Nanobody variants against an elongation factor Tu-type domain

The target is an elongation factor Tu-type domain-containing protein from Thermococci.

Target sequence: MGILDRLFGRGRNGGDVQIVSRKPAGRFQVVGVTYVLGKQVLGGVVLEGVIYPGYKLKGGGIALVREIHIRNRKVDFVVEHDEAALILEGTLKVKEGEVIEVYQS

Starting nanobody, numbered sequentially along the chain: EVQLLESGGGEVQPGGSLRLSCAASGFTVGKSFMSWYRQAPGKQREWVSHIGWLGDTGYAESVKGRFTISRDNAKNTLYLQMSSLRAEDTAVYYCARLTARGLQFTEVWGQGTLVTVKP

In silico complex, binder last:
């Protein structure tokens, strides 16, 4: 499977190039919201899809996923059903119980 | 003290129905992320269903369309309505509450209730 193959096989918008609307790469159930060392941290559960560092979260604003942790260990990605802490760059106006969308870019 | 107590398990014929209950104390079910899990003999515990604070629900593919998670906030109780039961649904069923603070997660589990679907 090539994520790049899927992206390159779509039209784009820009000048005479159409940009294809991106689907969310995942959905994340927020269970806790806190701040650690000045960064917002969302604790929760991946409901669907995959989340990598560098992905964007959309929900009461837009923020970047800087780091992902499972059970206090930094990991390279998380998938459906993982319980994860997302350390953000930026701040979302979200509360416990909300479901937020995750985008690759 | 946070506690979860499951009940409603038992023996049932294939195609039958059961409703599991999970009485909660020490926290409010309606403002919590609540789940049902199950564990069959010799297998890993698996997620069955969840209900979030806003009432959004999710189901494992194996139970979708047959099981319904719900809650009664006045009784502080979580439910799992199970119908069209099959032999592979035989397991100990657990309810669970997930909380998160910073990088720490806390899961509280009940003792479980056994569901046996007769062959």
């Amino acid at each position: 499977m090539g994520i790049l193959d899927r992206l390159f096989g779509r039209g784009r918008n820009g000048g005479d190039v159409q940009i294809v609307s991106r689907k969310p790469a995942g959905r994340f159930q927020v269970v806790g919201v806190t701040y650690v060392l000045g960064k917002q941290v969302l604790g929760g559960v991946v409901l669907e899809g995959v989340i990598y560092p560098g992905y964007k979260l959309k929900g009461g604003g837009i923020a970047l996923v800087r780091e992902i942790h499972i059970r206090n260990r930094k990991v390279d990605f998380v998938v459906e059903h993982d319980e994860a802490a997302l350390i953000l760059e930026g701040t979302l106006k979200v509360k416990e119980g909300e479901v937020i969308e995750v985008y690759q870019s | 003290e946070v506690q979860l107590l499951e009940s409603g398990g038992g023996e049932v014929q294939p195609g039958g129905s059961l409703r599991l209950s999970c009485a909660a104390s020490g926290f409010t079910v309606g403002k919590s992320f609540m789940s049902w899990y199950r564990q069959a003999p010799g297998k890993q515990r698996e997620w069955v269903s969840h209900i979030g604070w806003l009432g959004d629900t999710g189901y494992a593919e194996s139970v979708k369309g047959r099981f319904t998670i719900s809650r009664d906030n006045a009784k502080n109780t979580l439910y799992l309505q199970m119908s069209s039961l099959r032999a592979e649904d035989t397991a100990v069923y657990y309810c669970a509450r997930l909380t998160a603070r910073g990088l720490q997660f806390t899961e509280v589990w009940g003792q479980g209730t056994l569901v046996t679907v007769k062959p």

Every binding outcome is a prediction drawn from a computed structure, and neither is measured.

1. What D56R+L103I+Q104S produces is weaker predicted binding. In the parent sequence, L103 in the binder's CDR3 rests against target H69 and I87, while binder D56 only grazes target Q29 and V99, and binder Q104 grazes target N72. Reshaping the leucine may spoil the most substantial of these contacts, but the variant cannot be placed reliably on the target, and the three effects are inseparable.

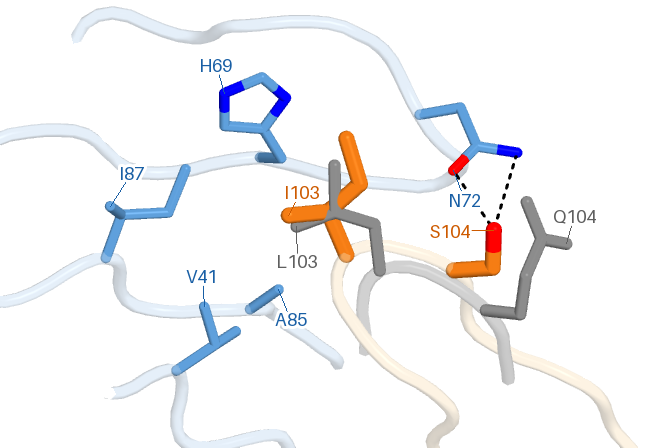
L103I and Q104S near target H69, N72 and I87, with old side chains gray, new ones orange and target residues blue. The close-ups each come from a single predicted structure, whose polar contacts are dashed; the text counts only contacts that most of the models share.

2. The F105R variant is dropped, as it is predicted to bind worse. The ring of binder F105, in CDR3, lies over target G43, G44, E83, A84 and A85. Glycines and alanines offer a shallow surface that suits a flat aromatic group, and a flexible, charged arginine probably covers it poorly, even with E83 nearby. No dependable bound structure emerges.

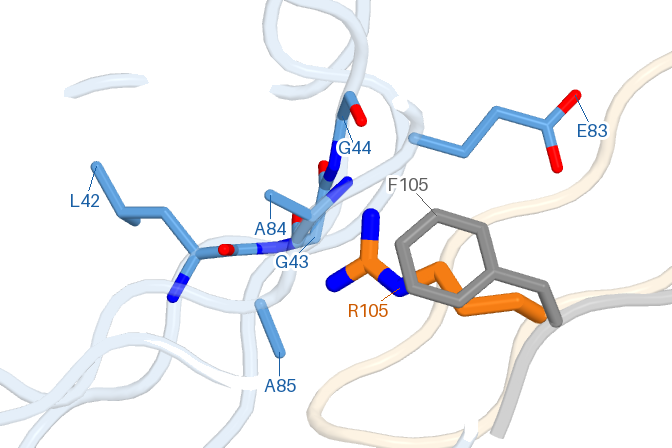
F105R laid onto the parent's pose, with target G43, G44, E83, A84 and A85.

3. For L98F+T99L+L103A, the computed verdict is a loss. In the parent's CDR3, L98 sits against target V31 and E83, and T99 brushes V31. The mutations enlarge both residues while shortening the leucine that reaches target H69 and I87. Crowding and lost nonpolar contact are both plausible, though the variant's placement is uncertain.

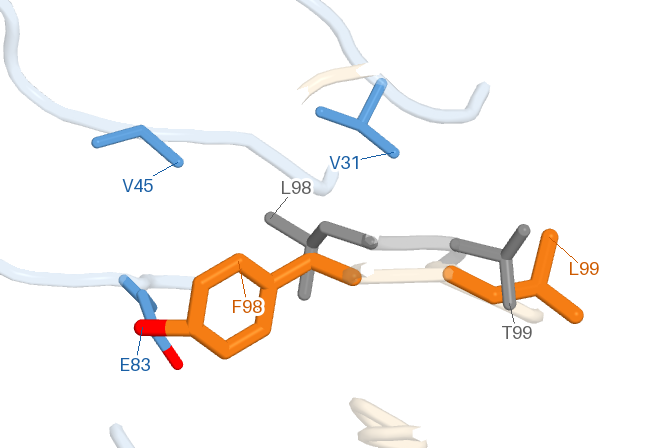
L98F and T99L beside target V31, V45 and E83.

4. The predicted affinity conferred by F33N+D56L+G102Y trails that of the parent sequence. Binder F33, in CDR1, covers target Q29, V31 and V45, a largely nonpolar patch to which asparagine seems ill suited. Binder G102, in CDR3, passes lightly over target T34, V36, V41 and A85, where tyrosine may lack room, and binder D56 has little contact to lose. Without a reliable pose, the cause stays open.

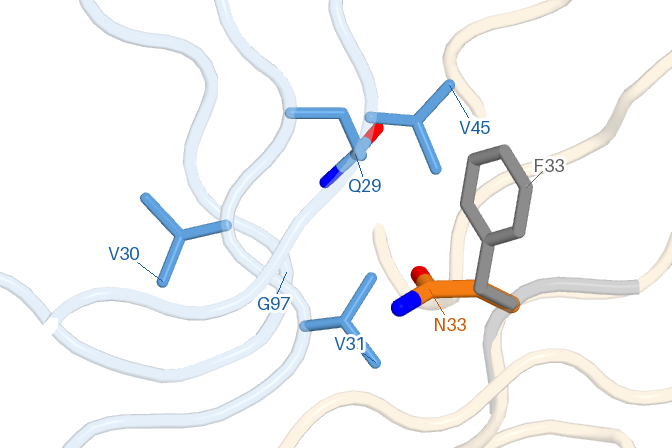
F33N laid onto the parent's pose, with target Q29, V31 and V45.

5. There is reason to expect that G102N+L103T+F105H makes binding weaker. The mutations add a side chain near target T34 and put smaller, more polar groups where the binder meets target I87 and the surface around G43. The variant finds no convincing pose, perhaps because this stretch of CDR3 has less nonpolar surface to bury.

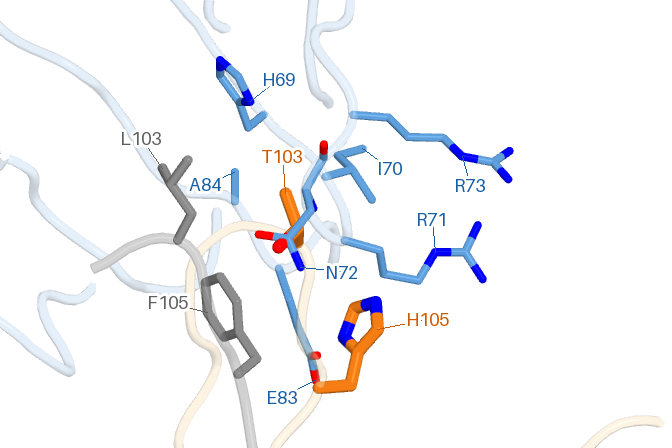
F105H and L103T laid onto the parent's pose, with target H69, N72, E83 and A84.

6. F33L+R101L+G102N produces weaker modelled binding. Leucine keeps binder position 33 hydrophobic but lacks the broad ring that spans target Q29, V31 and V45. Binder R101 only skims target T34, and the neighbouring glycine again gains a side chain. The bound arrangement is too uncertain to show which change matters.

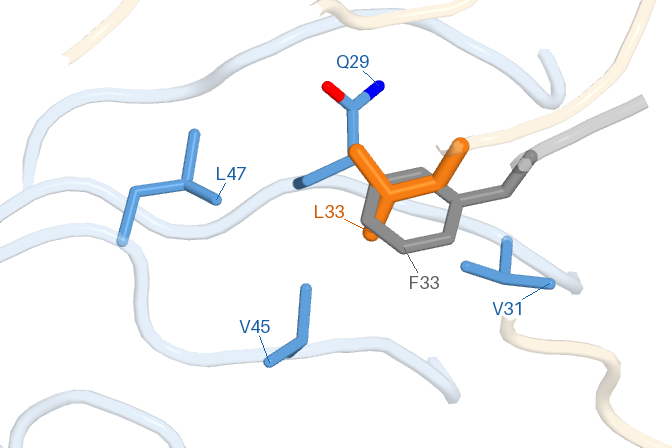
F33L among target Q29, V31, V45 and L47.

7. The L54Q variant is kept, as it is predicted to bind better, and it becomes the parent sequence. Binder L54, in CDR2, makes glancing contact with target G97 and E98; glutamine does likewise and also brushes target V99. So small a difference does not explain the gain, although a polar amide may be better suited than leucine to an interface edge beside a glutamate.

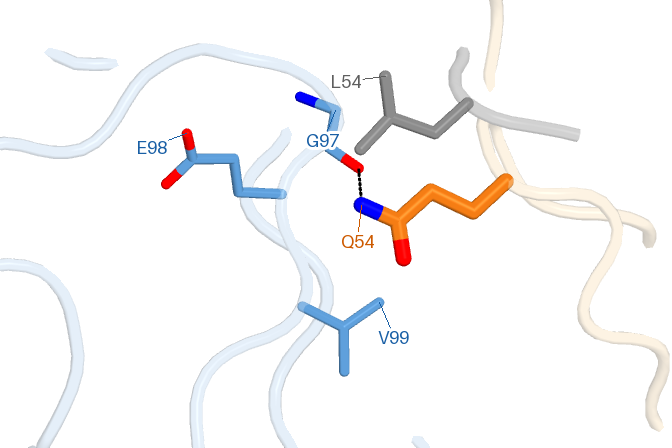
L54Q beside target G97, E98 and V99.

8. For R101A+L103G+Q104R, the predicted verdict is a large loss. In the new parent, Q104 forms a hydrogen bond with target N72, L103 lies against target H69 and I87, and R101 remains marginal. Glycine removes the leucine side chain altogether and may loosen CDR3, while arginine may not reproduce the hydrogen bond. No trustworthy pose is available to test either inference.

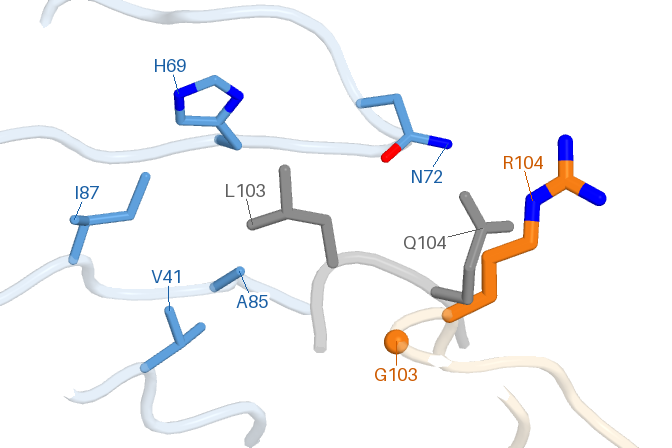
L103G and Q104R laid onto the parent's pose, with target H69, N72 and I87.

9. The computed affinity conferred by G102D falls far below that of the parent sequence. The binder's glycine only grazes target T34, V36, V41 and A85, yet this single mutation leaves the nanobody without a well-defined pose. Aspartate probably forces both bulk and charge against a close, mostly nonpolar surface. A residue with little contact is therefore not necessarily free to vary.

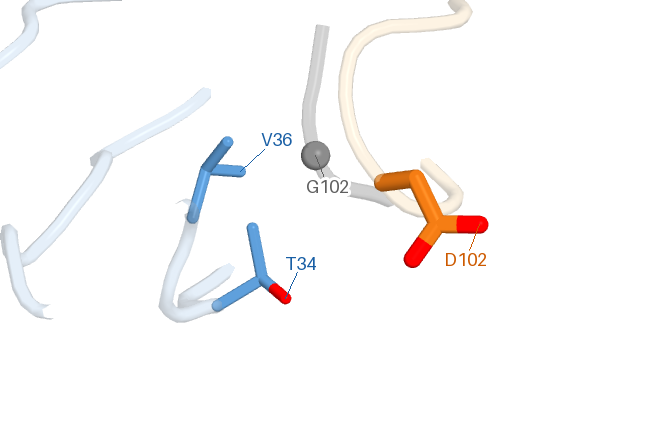
G102D next to target T34 and V36.

10. There is reason to expect that W53S+R101K+G102A makes binding stronger, and all three mutations are carried forward. In CDR2, W53 lies against target E96 and G97, whereas S53 hydrogen-bonds to E96 through both backbone and side chain. Binder A102 gains a backbone hydrogen bond to target T34, which binder K101 only skims, as the arginine does. The pose also shifts: binder F33 moves from target Q29 and V45 to E96 and G97, and target H81 exchanges its contact with framework W47 for a hydrogen bond with framework Q44. The new polar contacts may account for the gain, but no single mutation can be credited.

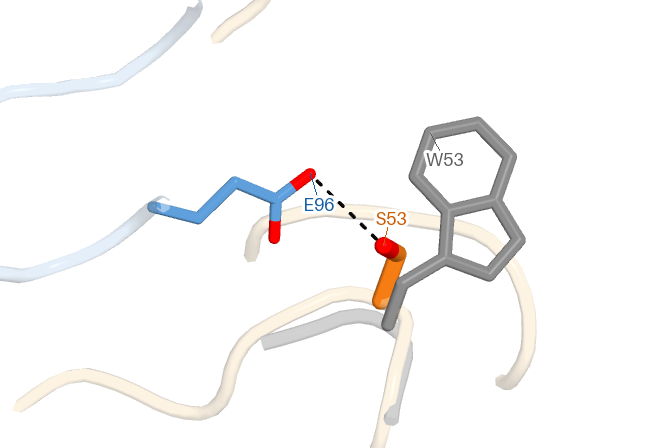
W53S beside target E96, with the old binder laid onto the new pose.

11. What D56S+T99I+L103K produces is much weaker predicted binding. Binder K103 retains the leucine's contacts with target H69 and N72, including a bond between the backbones at N72, but loses target I87. Binder position 56 stays peripheral, I99 has no steady contact where threonine brushes target V31, and binder F33 regains target Q29. Replacing a hydrophobic partner of I87 with a charged one is a plausible cause, though not an isolated one.

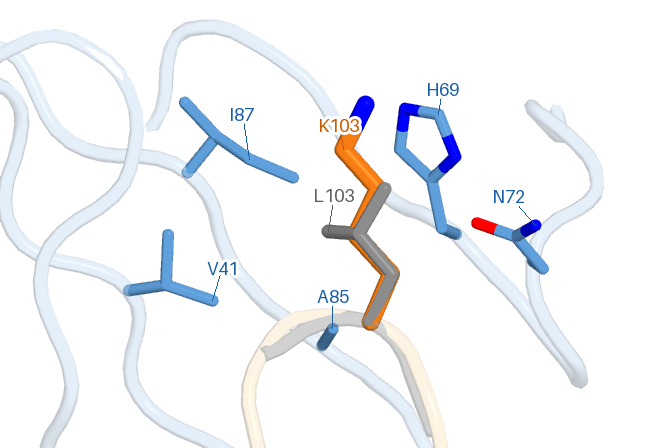
L103K with target H69, N72 and I87.

12. The S53W+A102G+E107K variant is predicted to bind better and becomes the parent sequence. Binder E107, in CDR3, places a negative charge near target E83, and lysine turns that repulsion into a salt bridge. The other mutations restore starting residues: W53 again lies on target E96 and G97, giving up the serine's hydrogen bonds, while G102 keeps the backbone bond to target T34. The pose shifts, returning binder F33 to target Q29 and V45, and binder W47 to target H81 in place of binder Q44. The charge reversal is an appealing explanation, but it is not tested alone.

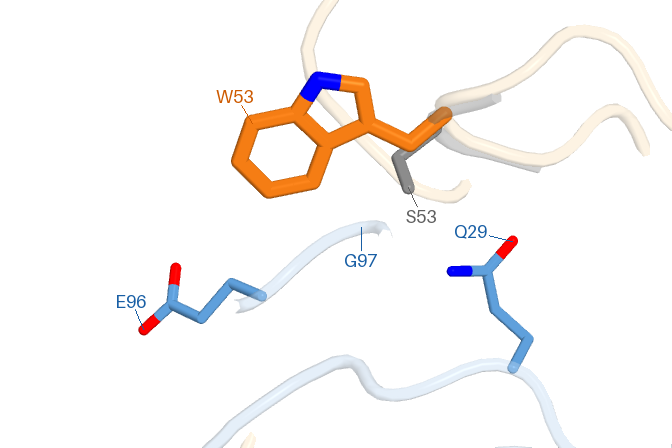
S53W near target Q29, E96 and G97, with the old binder laid onto the new pose.

13. For W53H+G102Y+F105K, the computed verdict is a heavy loss. Histidine offers target E96 and G97 a smaller ring, tyrosine adds bulk where the binder's backbone bonds to target T34, and lysine replaces the aromatic cover over target G43 and G44. The complex cannot be modelled with confidence, but the two CDR3 changes echo the single mutations of variants 2 and 9.

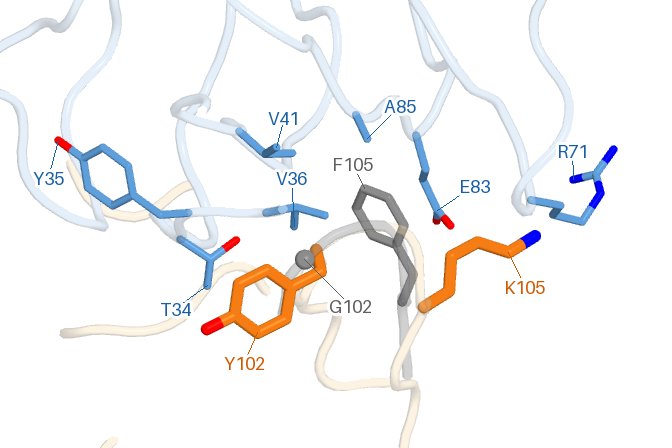
F105K and G102Y laid onto the parent's pose, with target T34, V36, V41 and E83.

14. The predicted affinity conferred by H50L+D56V+A100V trails that of the parent sequence by a wide margin. In the parent's CDR2, H50 now rests on target L47 and D56 forms a salt bridge with target R27, which valine cannot make. In CDR3, A100 fits against target V31 and G43, where a branched side chain may be too large. The variant's pose is unresolved, so these remain inferences.

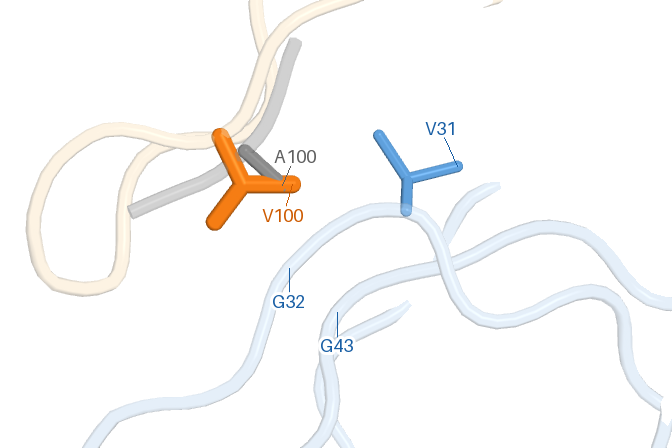
A100V beside target V31, G32 and G43.

15. There is reason to expect that F33W+A100V+F105Y makes binding much weaker. Each mutation enlarges a binder residue already seated on the target: F33 on Q29 and V45, A100 on V31 and G43, and F105 on G43, G44, E83 and A84. No reliable pose results, which suggests that these sites cannot together absorb extra volume, even of similar chemistry.

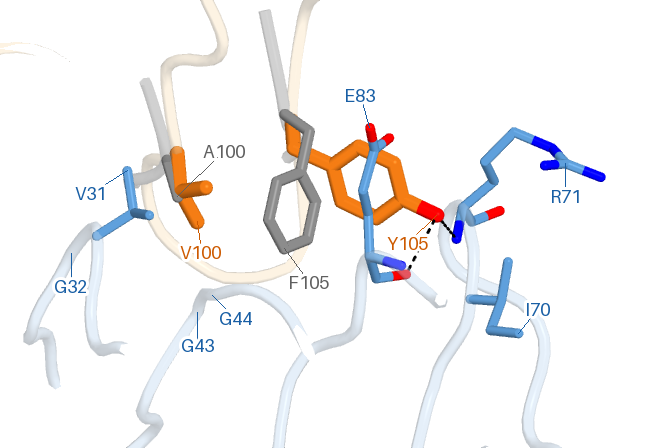
F105Y and A100V with target V31, G43, G44 and E83.

16. F33V+D56V+K107H produces far weaker modelled binding. Binder V33 still reaches target Q29 and V45 and adds V31, but both salt bridges disappear. Binder V56 settles on target L47 instead of pairing with R27, and binder H107 offers target E83 only a hydrogen bond. New contacts from binder Y37 to target E83 and binder H50 to target H81 apparently do not compensate. The charge pairs probably matter, although losing the F33 ring may also contribute.

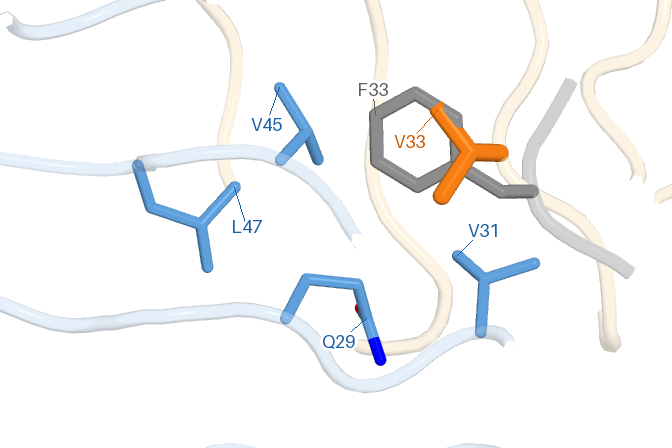
F33V among target Q29, V31, V45 and L47.

17. The F33L+D56T+F105W variant is dropped, with much poorer binding predicted. It removes the ring that meets target Q29 and V45 and the charge that pairs with target R27, and it requires the surface around target G43 and G44 to accept a larger indole. Any of these could underlie the loss, and the variant has no credible pose to distinguish them.

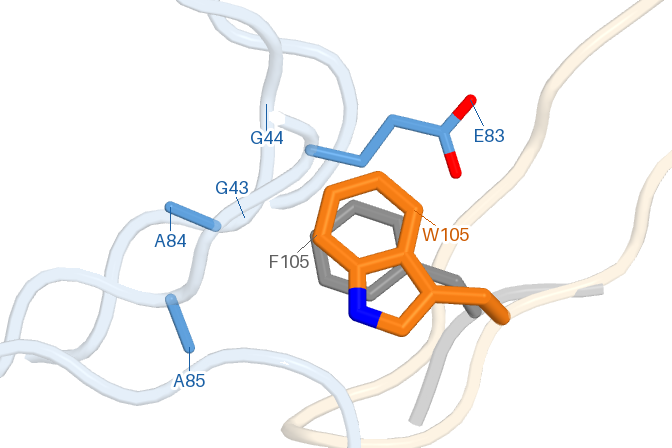
F105W with target G43, G44, E83, A84 and A85.

18. For H50D+L98Y+L103K, the predicted verdict is a large loss. Charged residues replace the binder side chains lying against target L47 and I87, and a bulkier tyrosine replaces the leucine beside target E83. Placing charges on nonpolar surfaces is likely to be costly, though the variant's position on the target remains undetermined.

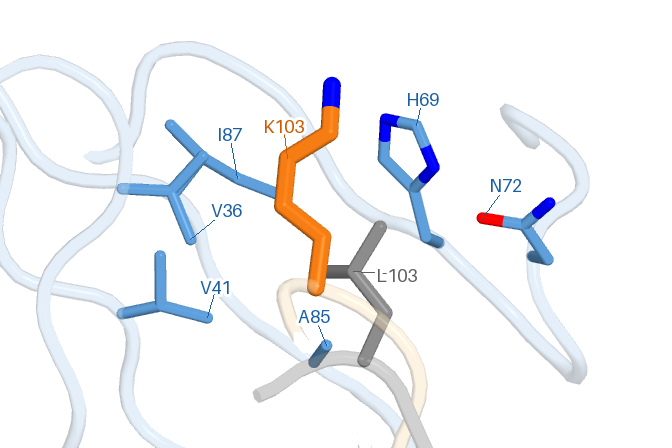
L103K with target V41, H69, N72 and I87.

19. The computed affinity conferred by L103I trails that of the parent sequence. The binder's leucine lies against target H69 and I87, whereas isoleucine meets target N72 and A85 instead. Because the two residues match in size and are similarly hydrophobic, this single mutation points to shape: branching closer to the backbone seems to steer the side chain away from its better site.

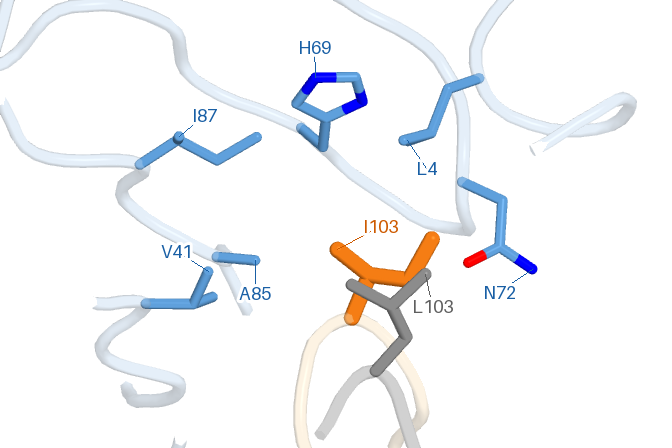
L103I with target H69, N72, A85 and I87.

The best design overall is variant 12, which differs from the start by L54Q+R101K+E107K. It is predicted to bind far better than the starting nanobody, and its modelled interface is moderately confident.

Final sequence: EVQLLESGGGEVQPGGSLRLSCAASGFTVGKSFMSWYRQAPGKQREWVSHIGWQGDTGYAESVKGRFTISRDNAKNTLYLQMSSLRAEDTAVYYCARLTAKGLQFTKVWGQGTLVTVKP

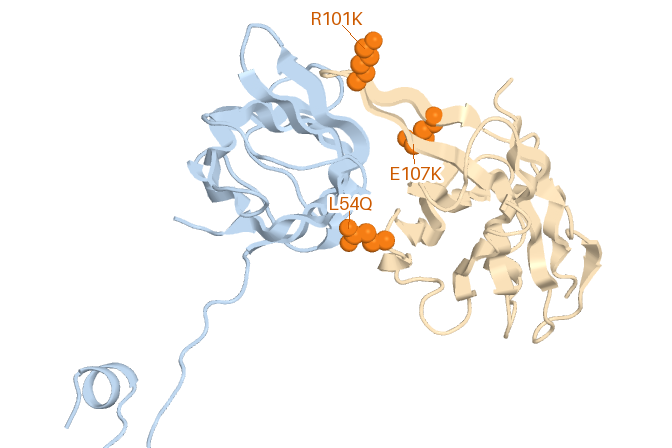
The whole final complex, with the target pale blue, the binder pale orange and side chains that differ from the start as orange spheres.

The predictions favor a binder whose CDR3 fits closely against the target's strands. They prefer phenylalanine at binder position 105, over target G43, G44, E83 and A84, and leucine at 103, against target H69 and I87. Binder position 102, whose backbone bonds to target T34, is best kept as small as glycine or alanine. Single mutations support the importance of these three positions. The case for retaining the binder's aromatic F33 and H50, aliphatic L98 and small A100 rests only on combined mutations, and framework W47, which meets target H81, is never varied.

Around this core, the predictions favor complementary charges and a polar edge: lysine at binder position 107 opposite target E83, aspartate at 56 opposite target R27, and glutamine at 54, which in the final model hydrogen-bonds to the backbone of target G97. Of these, only the glutamine's benefit is isolated. Binder position 53 appears more permissive, with tryptophan and serine each accommodated in a different pose, and K101 has no demonstrated benefit of its own. The changes to avoid are extra bulk where CDR3 lies close to the target, charged or polar replacements on its nonpolar patches, a reshaped side chain at 103, and the loss of the salt bridges.